# Fitting a minibinder to a Treponema HK97 gp10 family protein

A lone tryptophan sits one residue from the end of our target, an HK97 gp10 family phage protein from Treponema. It borders a site of greasy helical surfaces, acidic side chains and an extended stretch near the N-terminus.

Target sequence: MAKTGQFLSVELDISRAQAALSGTSKSLVSISRQTLGIIGRGTVDVVKKEIRATTKRRSGELLRSYRYKVKKDGSEMNVFPKGIKGENIFSKVMALSYGTENGRLRPRGFVQKGNNFIEGSEYEASIDRMIDRELAKYWS

Starting binder, 92 residues: MNKTLIKGFSIQIKKLRTAVNKSKDKNSASEFLGIIIEARILIKIAKKQNFSDSVIEKLEKVLELYDDVKKDPDDPKIKEIIELLKEILKEL

Predicted complex (target, then binder):
Amino acid sequence: MAKTGQFLSVELDISRAQAALSGTSKSLVSISRQTLGIIGRGTVDVVKKEIRATTKRRSGELLRSYRYKVKKDGSEMNVFPKGIKGENIFSKVMALSYGTENGRLRPRGFVQKGNNFIEGSEYEASIDRMIDRELAKYWS
Amino acid sequence: MNKTLIKGFSIQIKKLRTAVNKSKDKNSASEFLGIIIEARILIKIAKKQNFSDSVIEKLEKVLELYDDVKKDPDDPKIKEIIELLKEILKEL
Repeated sequence: MAKTGQFLSVELDISRAQAALSGTSKSLVSISRQTLGIIGRGTVDVVKKEIRATTKRRSGELLRSYRYKVKKDGSEMNVFPKGIKGENIFSKVMALSYGTENGRLRPRGFVQKGNNFIEGSEYEASIDRMIDRELAKYWS
Repeated sequence: MNKTLIKGFSIQIKKLRTAVNKSKDKNSASEFLGIIIEARILIKIAKKQNFSDSVIEKLEKVLELYDDVKKDPDDPKIKEIIELLKEILKEL
């Protein structure tokens, strides 16, 4: 069982932009949700690629388990493994990625790669195109 | 230009200035993402509503400068961003 919000998490608040739409009743929640969706999908792709590259046999369950979830209100996105059987799954997955103190597990770095993607800029063009499409709905 | 739209834009510029100033006390990806996305939205609104080239150029410079300081909001680029936002408010 994964503890959402302690793996990878992105919060987003663009409510300040809402007033710039001058009395429109439309919410920017769709832009918030799609922004987080674009980032979440890219993050999952990066995490899975790194798991594939660093983990040999028996990686299939972990690969299939990784997903993202965006809150309905567009305020938060989380990337995490879900549905892996067992206890202390958060600690076990983090040990795989960061390695153990005694060296029994080497660092595989997939959580770190996901965080690097979140902090990077590769998704900016996709978000920019999505913002154009969504804003066009206000001005026909 | 619609007075209601200008008022809404002015409010958002003030809020963006506040968010930029506060971000220098915190270094978080979520804080920078929000500022960047809101600035992109404001630029597109300004272009669509035919705001002056000066306002648009200053907003674009704000975005450029913020990309430069996203991991370390050390002066002077943060101060430059705040001054640009003040200049935009005077032009509205």

The binder initially meets the target mainly through its second helix, which reaches that tryptophan, Trp139. Every statement about binding here comes from a computed assessment of the interface, and the structures too are predicted rather than measured. Each mutant is built on the running best and compared with it. Changes always refer to binder residues.

## 1. G8F/K15S/D67K

Gly8, in the first helix, grazes target Ala19 and Ala20, while Lys15 rests on target Arg16. Asp67, in the third helix, lies near the similarly charged target Glu124. The combination is predicted to impair binding severely. No reliable complex emerges, so we cannot assign blame.

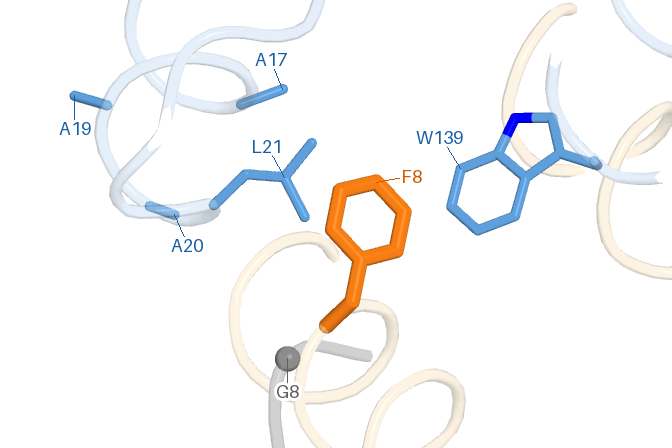
G8F near target Ala19 and Ala20, with the old side chain gray, the new one orange and target residues blue. Only one of the repeated predictions is pictured each time, with dashes for its possible hydrogen bonds; a bond that most other predictions lack is treated as absent in the text.

## 2. G8E/R40N/L42E

Gly8 and second-helix Leu42 both skim target Ala20, and Arg40 forms salt bridges with target Glu124 and Asp128. The modelled interaction gets much weaker, and the binder's placement becomes uncertain. Removing a positive charge beside acids and adding negative ones beside a nonpolar surface could both contribute.

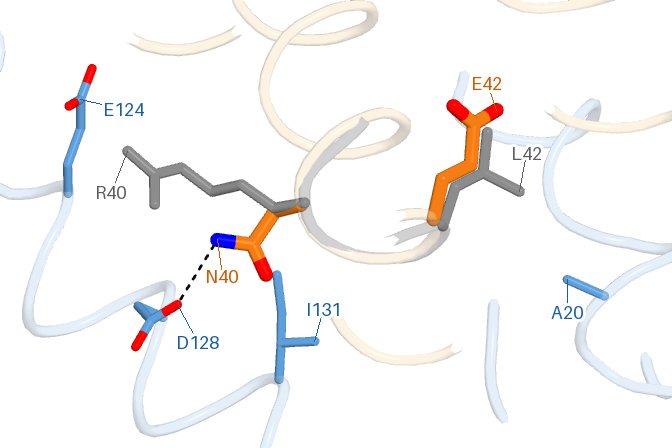
R40N/L42E with target Ala20, Glu124, Asp128 and Ile131.

## 3. G8F

Here Gly8, with its faint contacts to target Ala19 and Ala20, changes alone. This is predicted to diminish binding. The ring reaches target Leu21 and Leu28, but the binder shifts, and its Gln12 and Lys15 leave target Arg16. Accommodating the bulk may cost more than the new packing returns.

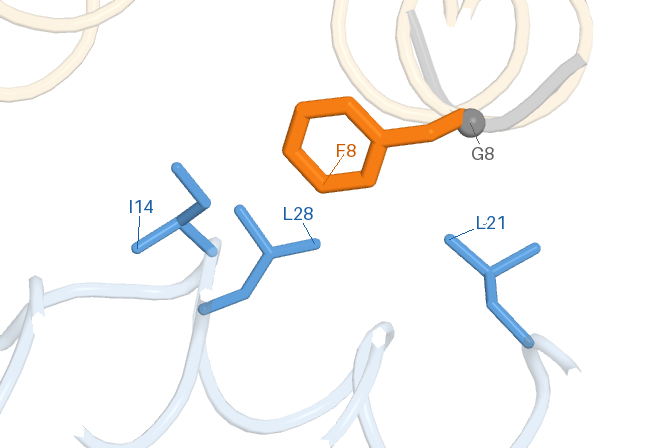
G8F with target Ile14, Leu21 and Leu28, the old binder laid onto the new pose.

## 4. F9Y/R40P/K44D

Phe9 brushes target Ala20, and Arg40 pairs with target Glu124 and Asp128. One helical turn along, Lys44 bridges target Asp128 and Asp132 and lies against Ile131 and Leu135. The mutant is predicted to destabilize the complex greatly, leaving no trustworthy arrangement. Proline may disrupt the helix, and aspartate would face other acids.

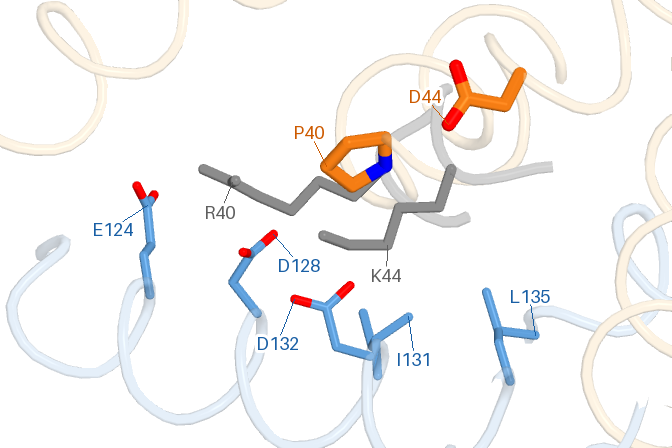
K44D/R40P with target Glu124, Asp128 and Asp132, the mutant laid onto the earlier pose.

## 5. K15Y/E38A/K44A

Lys15 touches target Arg16. Glu38, in the second helix, forms a salt bridge with that arginine and contacts target Ile14, while Lys44 pairs with target Asp128 and Asp132. Replacing all three is predicted to be very harmful. The model cannot place the binder with confidence, plausibly because alanines cannot maintain those charge pairs.

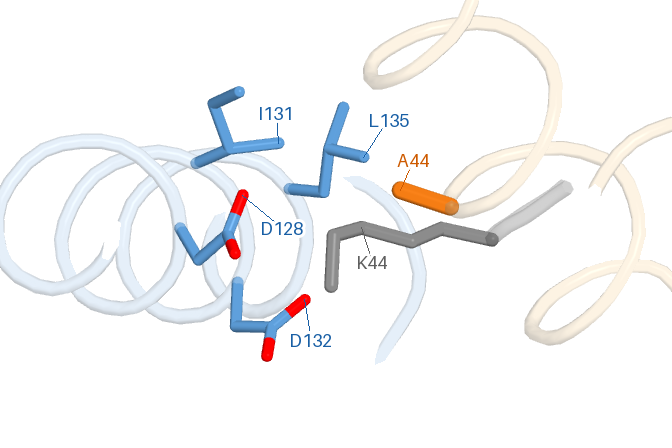
K44A with target Asp128, Ile131, Asp132 and Leu135.

## 6. G8L

Leucine replaces the glycine that just reaches target Ala19 and Ala20. The modelled interaction gets weaker. Leu8 settles against target Ala19, but binder Ile45 loses target Leu21. As with phenylalanine, added bulk seems to disturb contacts elsewhere.

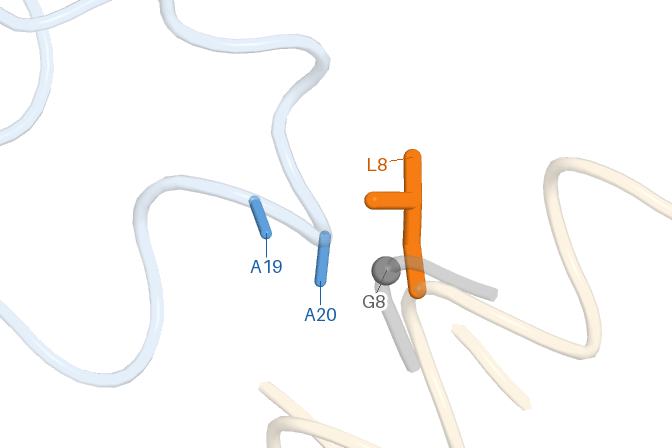
G8L beside target Ala19 and Ala20.

## 7. A19R/G34A/K48F

First-helix Ala19 grazes target Arg16. In the second helix, Gly34 lies lightly along target Leu12 to Ile14 and Arg16, and Lys48 rests on target Trp139. These changes are predicted to boost binding greatly, and the mutant becomes the running best.

Arg19 hydrogen-bonds to the backbone of target Glu11 and forms a salt bridge with Asp13. Phe48 covers target Leu135, Ala136 and Trp139, while Ala34 makes only faint contact. The binder shifts, bringing its Thr4 and Leu5 onto target Ala20 and Leu21. An aromatic ring on a greasy patch and an arginine beside an acid both make sense, but their contributions cannot be separated.

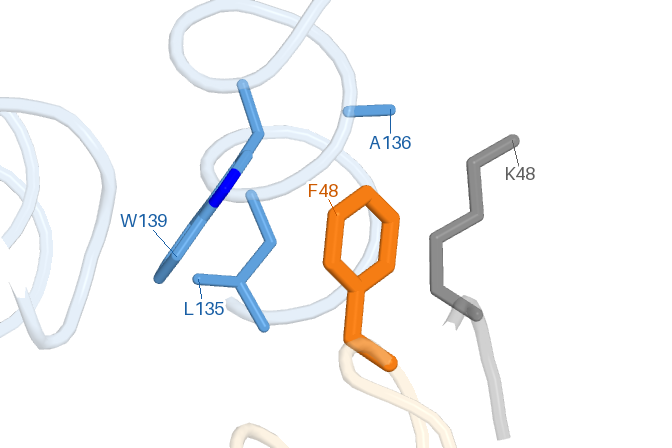
K48F with target Leu135, Ala136 and Trp139.

## 8. A34T/K44R/I45M

Ala34 skims target Val10 to Leu12. Lys44 now bridges only target Asp132 while touching Asp128 and Ile131, and Ile45 contacts target Leu21. The set is predicted to impair binding sharply. Thr34 bonds to the backbone of target Asp13, Arg44 keeps the salt bridge, and Met45 adds target Leu135 and Trp139. However, the binder moves, losing the Thr4 and Leu5 contacts and Arg19's bond to target Glu11, which may outweigh those gains.

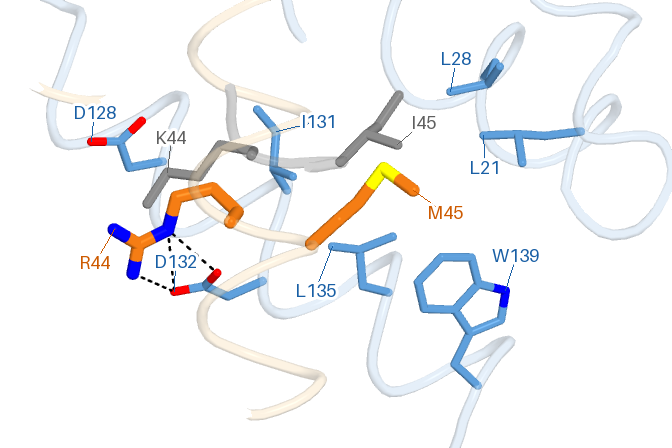
K44R/I45M with target Leu21, Asp132, Leu135 and Trp139.

## 9. R40Y

Arg40 sits between target Glu124 and Asp128, pairing with both. With tyrosine there, the modelled interaction gets far weaker. Tyr40 hydrogen-bonds to target Asp128 and touches Ile131, but a neutral side chain probably cannot replace a positive charge between these acids.

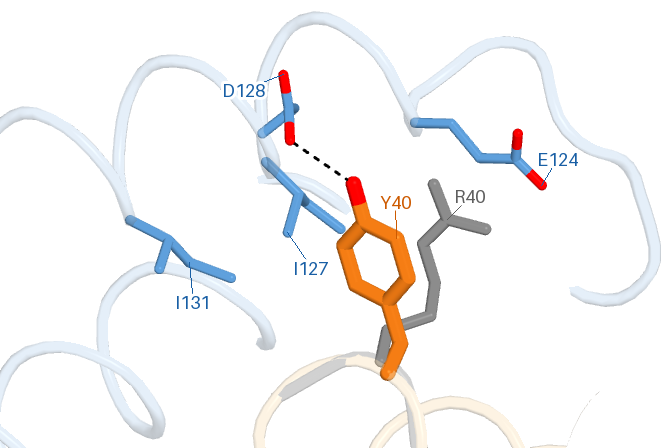
R40Y with target Glu124, Asp128 and Ile131.

## 10. E38L/K44R/I45Q

Glu38 now hydrogen-bonds to the backbone of target Asp13 and Ile14, despite Asp13's like charge. Lys44 pairs with target Asp132, and Ile45 touches target Leu21. Together the changes are predicted to destabilize the complex badly. Leu38 touches target Ile14 and Gln18, Arg44 moves to target Leu135 and Trp139, and Gln45 contacts target Leu21 and Trp139. The lost backbone bonds, lost salt bridge and shifted pose are all possible causes.

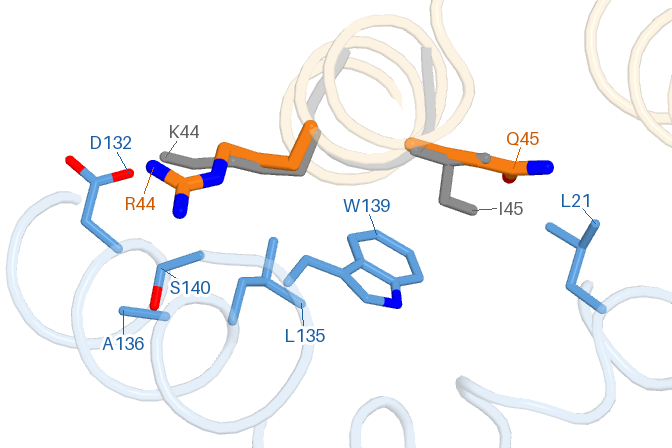
K44R/I45Q with target Leu21, Leu135 and Trp139, the old binder laid onto the new pose.

## 11. L5Y/K44R/F48W

Leu5 lies against target Leu21, Lys44 bridges target Asp132, and Phe48 covers target Leu135, Ala136 and Trp139. This trio is predicted to be harmless but no advance, so the running best stays. Tyr5 contacts target Ala20, Arg44 retains the salt bridge, and Trp48 keeps the packing while hydrogen-bonding to target Asp132. Preserving the chemistry probably preserves the result, though opposing effects could cancel.

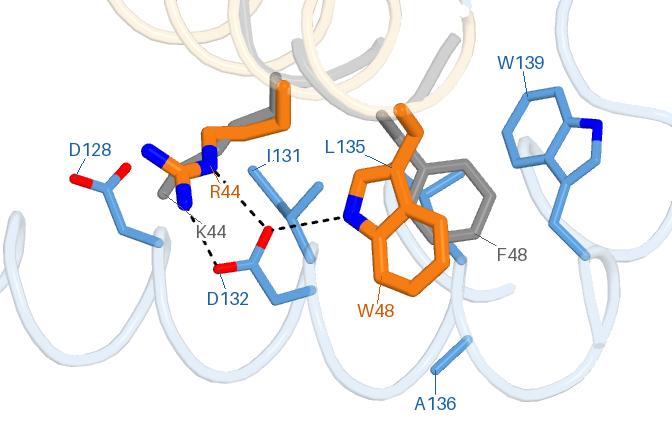
K44R/F48W with target Asp132, Leu135, Ala136 and Trp139.

## 12. R19K/N21R/Q49K

Arg19 engages target Asp13 and the Glu11 backbone, Asn21 has no steady partner, and Gln49 touches target Trp139. The mutant is predicted to diminish binding substantially. Lys19 keeps the salt bridge but loses the backbone bond, Arg21 finds no lasting contact, and Lys49 stays on the tryptophan. Arginine's broader hydrogen-bonding group may matter at position 19, although this mutant does not isolate it.

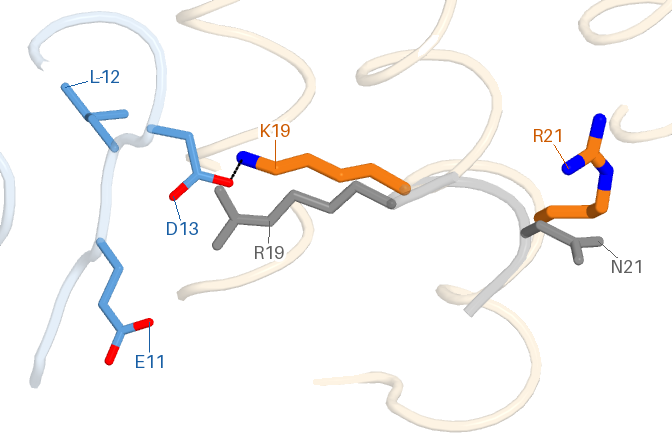
R19K/N21R near target Glu11, Leu12 and Asp13.

## 13. G8F

In the current pose, Gly8 brushes target Gln18 and Leu21. Phenylalanine here is predicted to be very harmful. It contacts target Ile14, Ala17, Ala20, Leu21 and Leu28, yet binder Gln12 loses target Ala17 and binder Ile45 loses target Leu21. Crowding is a possible reason, but the contacts do not explain so large a drop.

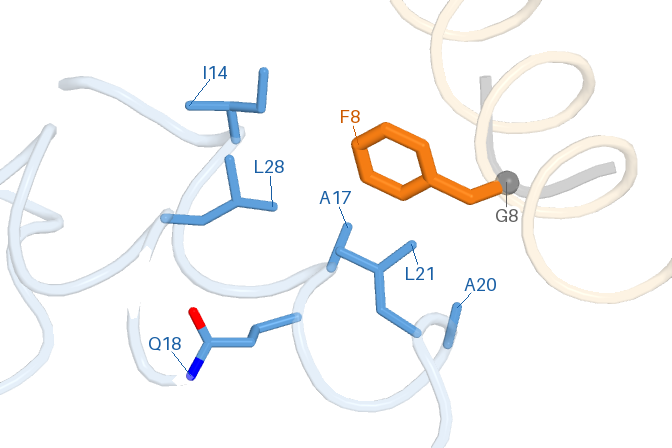
G8F among target Ile14, Ala17, Ala20, Leu21 and Leu28.

## 14. R40M/L42W/I45M

Arg40 bridges target Glu124 and Asp128, while Leu42 and Ile45 touch target Ile14 and Leu21, respectively. The modelled interaction gets weaker. Met40 lies against the acids without balancing their charge, Trp42 makes only glancing contacts, and Met45 reaches target Ala20, Leu135 and Trp139. The lost salt bridges may contribute, as may a shift that pulls binder Thr4 and Leu5 off their partners.

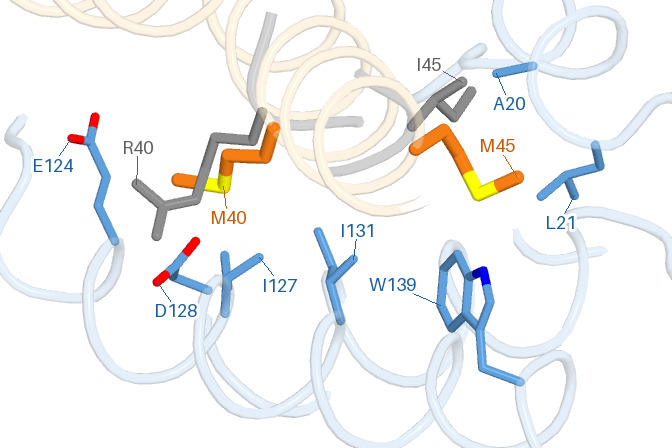
R40M/I45M with target Glu124, Asp128 and Trp139, the old binder laid onto the new pose.

## 15. R40I

Isoleucine replaces the arginine paired with target Glu124 and Asp128. This is predicted to impair binding heavily. Ile40 touches only target Ile131, and the binder shifts. Like tyrosine and methionine, it leaves the acids without their positive partner, the likeliest shared problem.

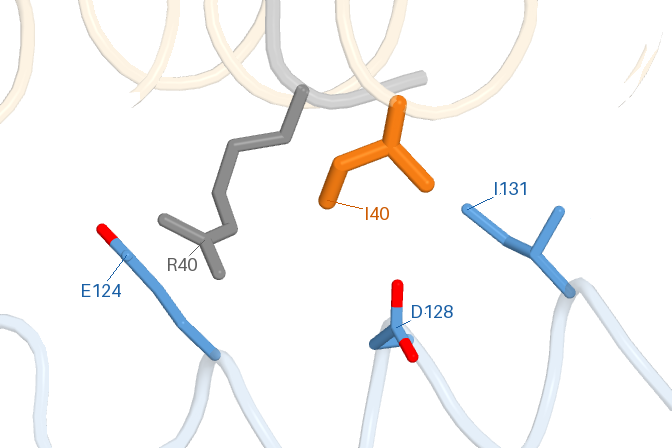
R40I with target Glu124, Asp128 and Ile131.

## 16. I41V

Ile41, midway along the second helix, nestles against target Ile14 and Ile31. Trimming it by one carbon is predicted to destabilize the complex severely, and no dependable pose remains. This suggests that the nonpolar contact needs isoleucine's full reach.

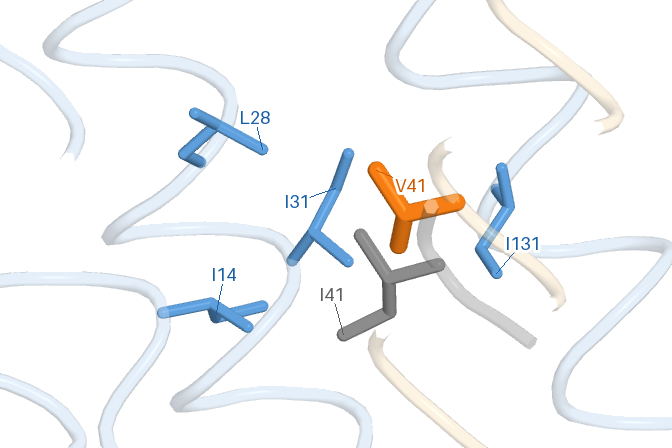
I41V with target Ile14, Leu28, Ile31 and Ile131.

## 17. K44H

Lys44 forms a salt bridge with target Asp132 and touches Asp128 and Ile131. Histidine is predicted to improve binding, and the mutant becomes the running best. His44 hydrogen-bonds to both aspartates and keeps the Ile131 contact, although binder Arg19 loses its salt bridge to target Asp13. A compact ring with two nitrogens may fit between these acids better than a flexible lysine.

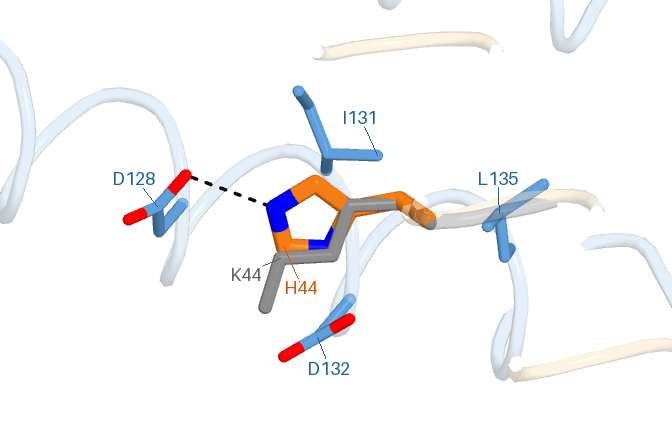
K44H with target Asp128, Ile131 and Asp132.

## 18. L5T

Leu5, near the binder's N-terminus, rests on target Leu21. With threonine, the modelled interaction is essentially unchanged, and the running best stays. Thr5 only grazes that leucine, suggesting that this peripheral contact contributes little.

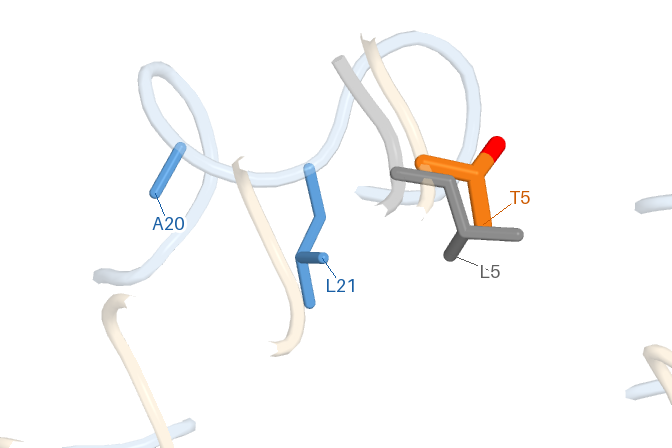
L5T near target Ala20 and Leu21.

## 19. H44D

His44 hydrogen-bonds to target Asp128 and Asp132 and lies against Ile131. Aspartate in its place is predicted to diminish binding drastically, with no credible docking arrangement. Repulsion from both target acids is the likely reason.

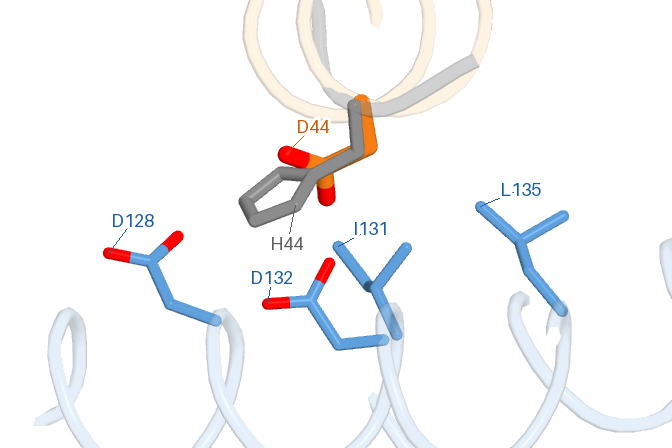
H44D with target Asp128, Ile131 and Asp132, the mutant laid onto the earlier pose.

## What this target wants

The overall best is mutant 17, which carries A19R/G34A/K44H/K48F. Its interface is confidently modelled, and it is predicted to bind far better than the start.

Final sequence: MNKTLIKGFSIQIKKLRTRVNKSKDKNSASEFLAIIIEARILIHIAKFQNFSDSVIEKLEKVLELYDDVKKDPDDPKIKEIIELLKEILKEL

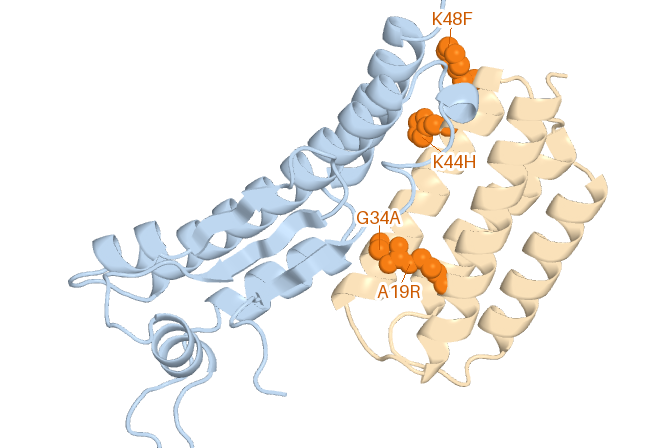
The final complex, with the target pale blue, the binder pale orange and side chains that differ from the start as orange spheres.

The predictions favor a second helix that matches both the greasy and acidic parts of the site. Single changes give the clearest evidence: arginine at binder position 40 for target Glu124 and Asp128, isoleucine at 41 for target Ile14 and Ile31, and histidine at 44 for target Asp128 and Asp132.

Combined changes point, less firmly, to an aromatic residue at 48 against target Leu135, Ala136 and Trp139, and to Arg19 and Glu38 for hydrogen bonds to the target backbone around Glu11 to Ile14. Binder Leu33, Ile37, Leu42 and Ile45 supply further nonpolar packing, though none is changed alone. Position 5 appears tolerant.

The predictions argue against bulk at binder position 8, a neutral residue at 40, shortening Ile41 and an acid at 44. They also show that extra contacts at one position can accompany weaker modelled binding, so judge each change by the whole interface.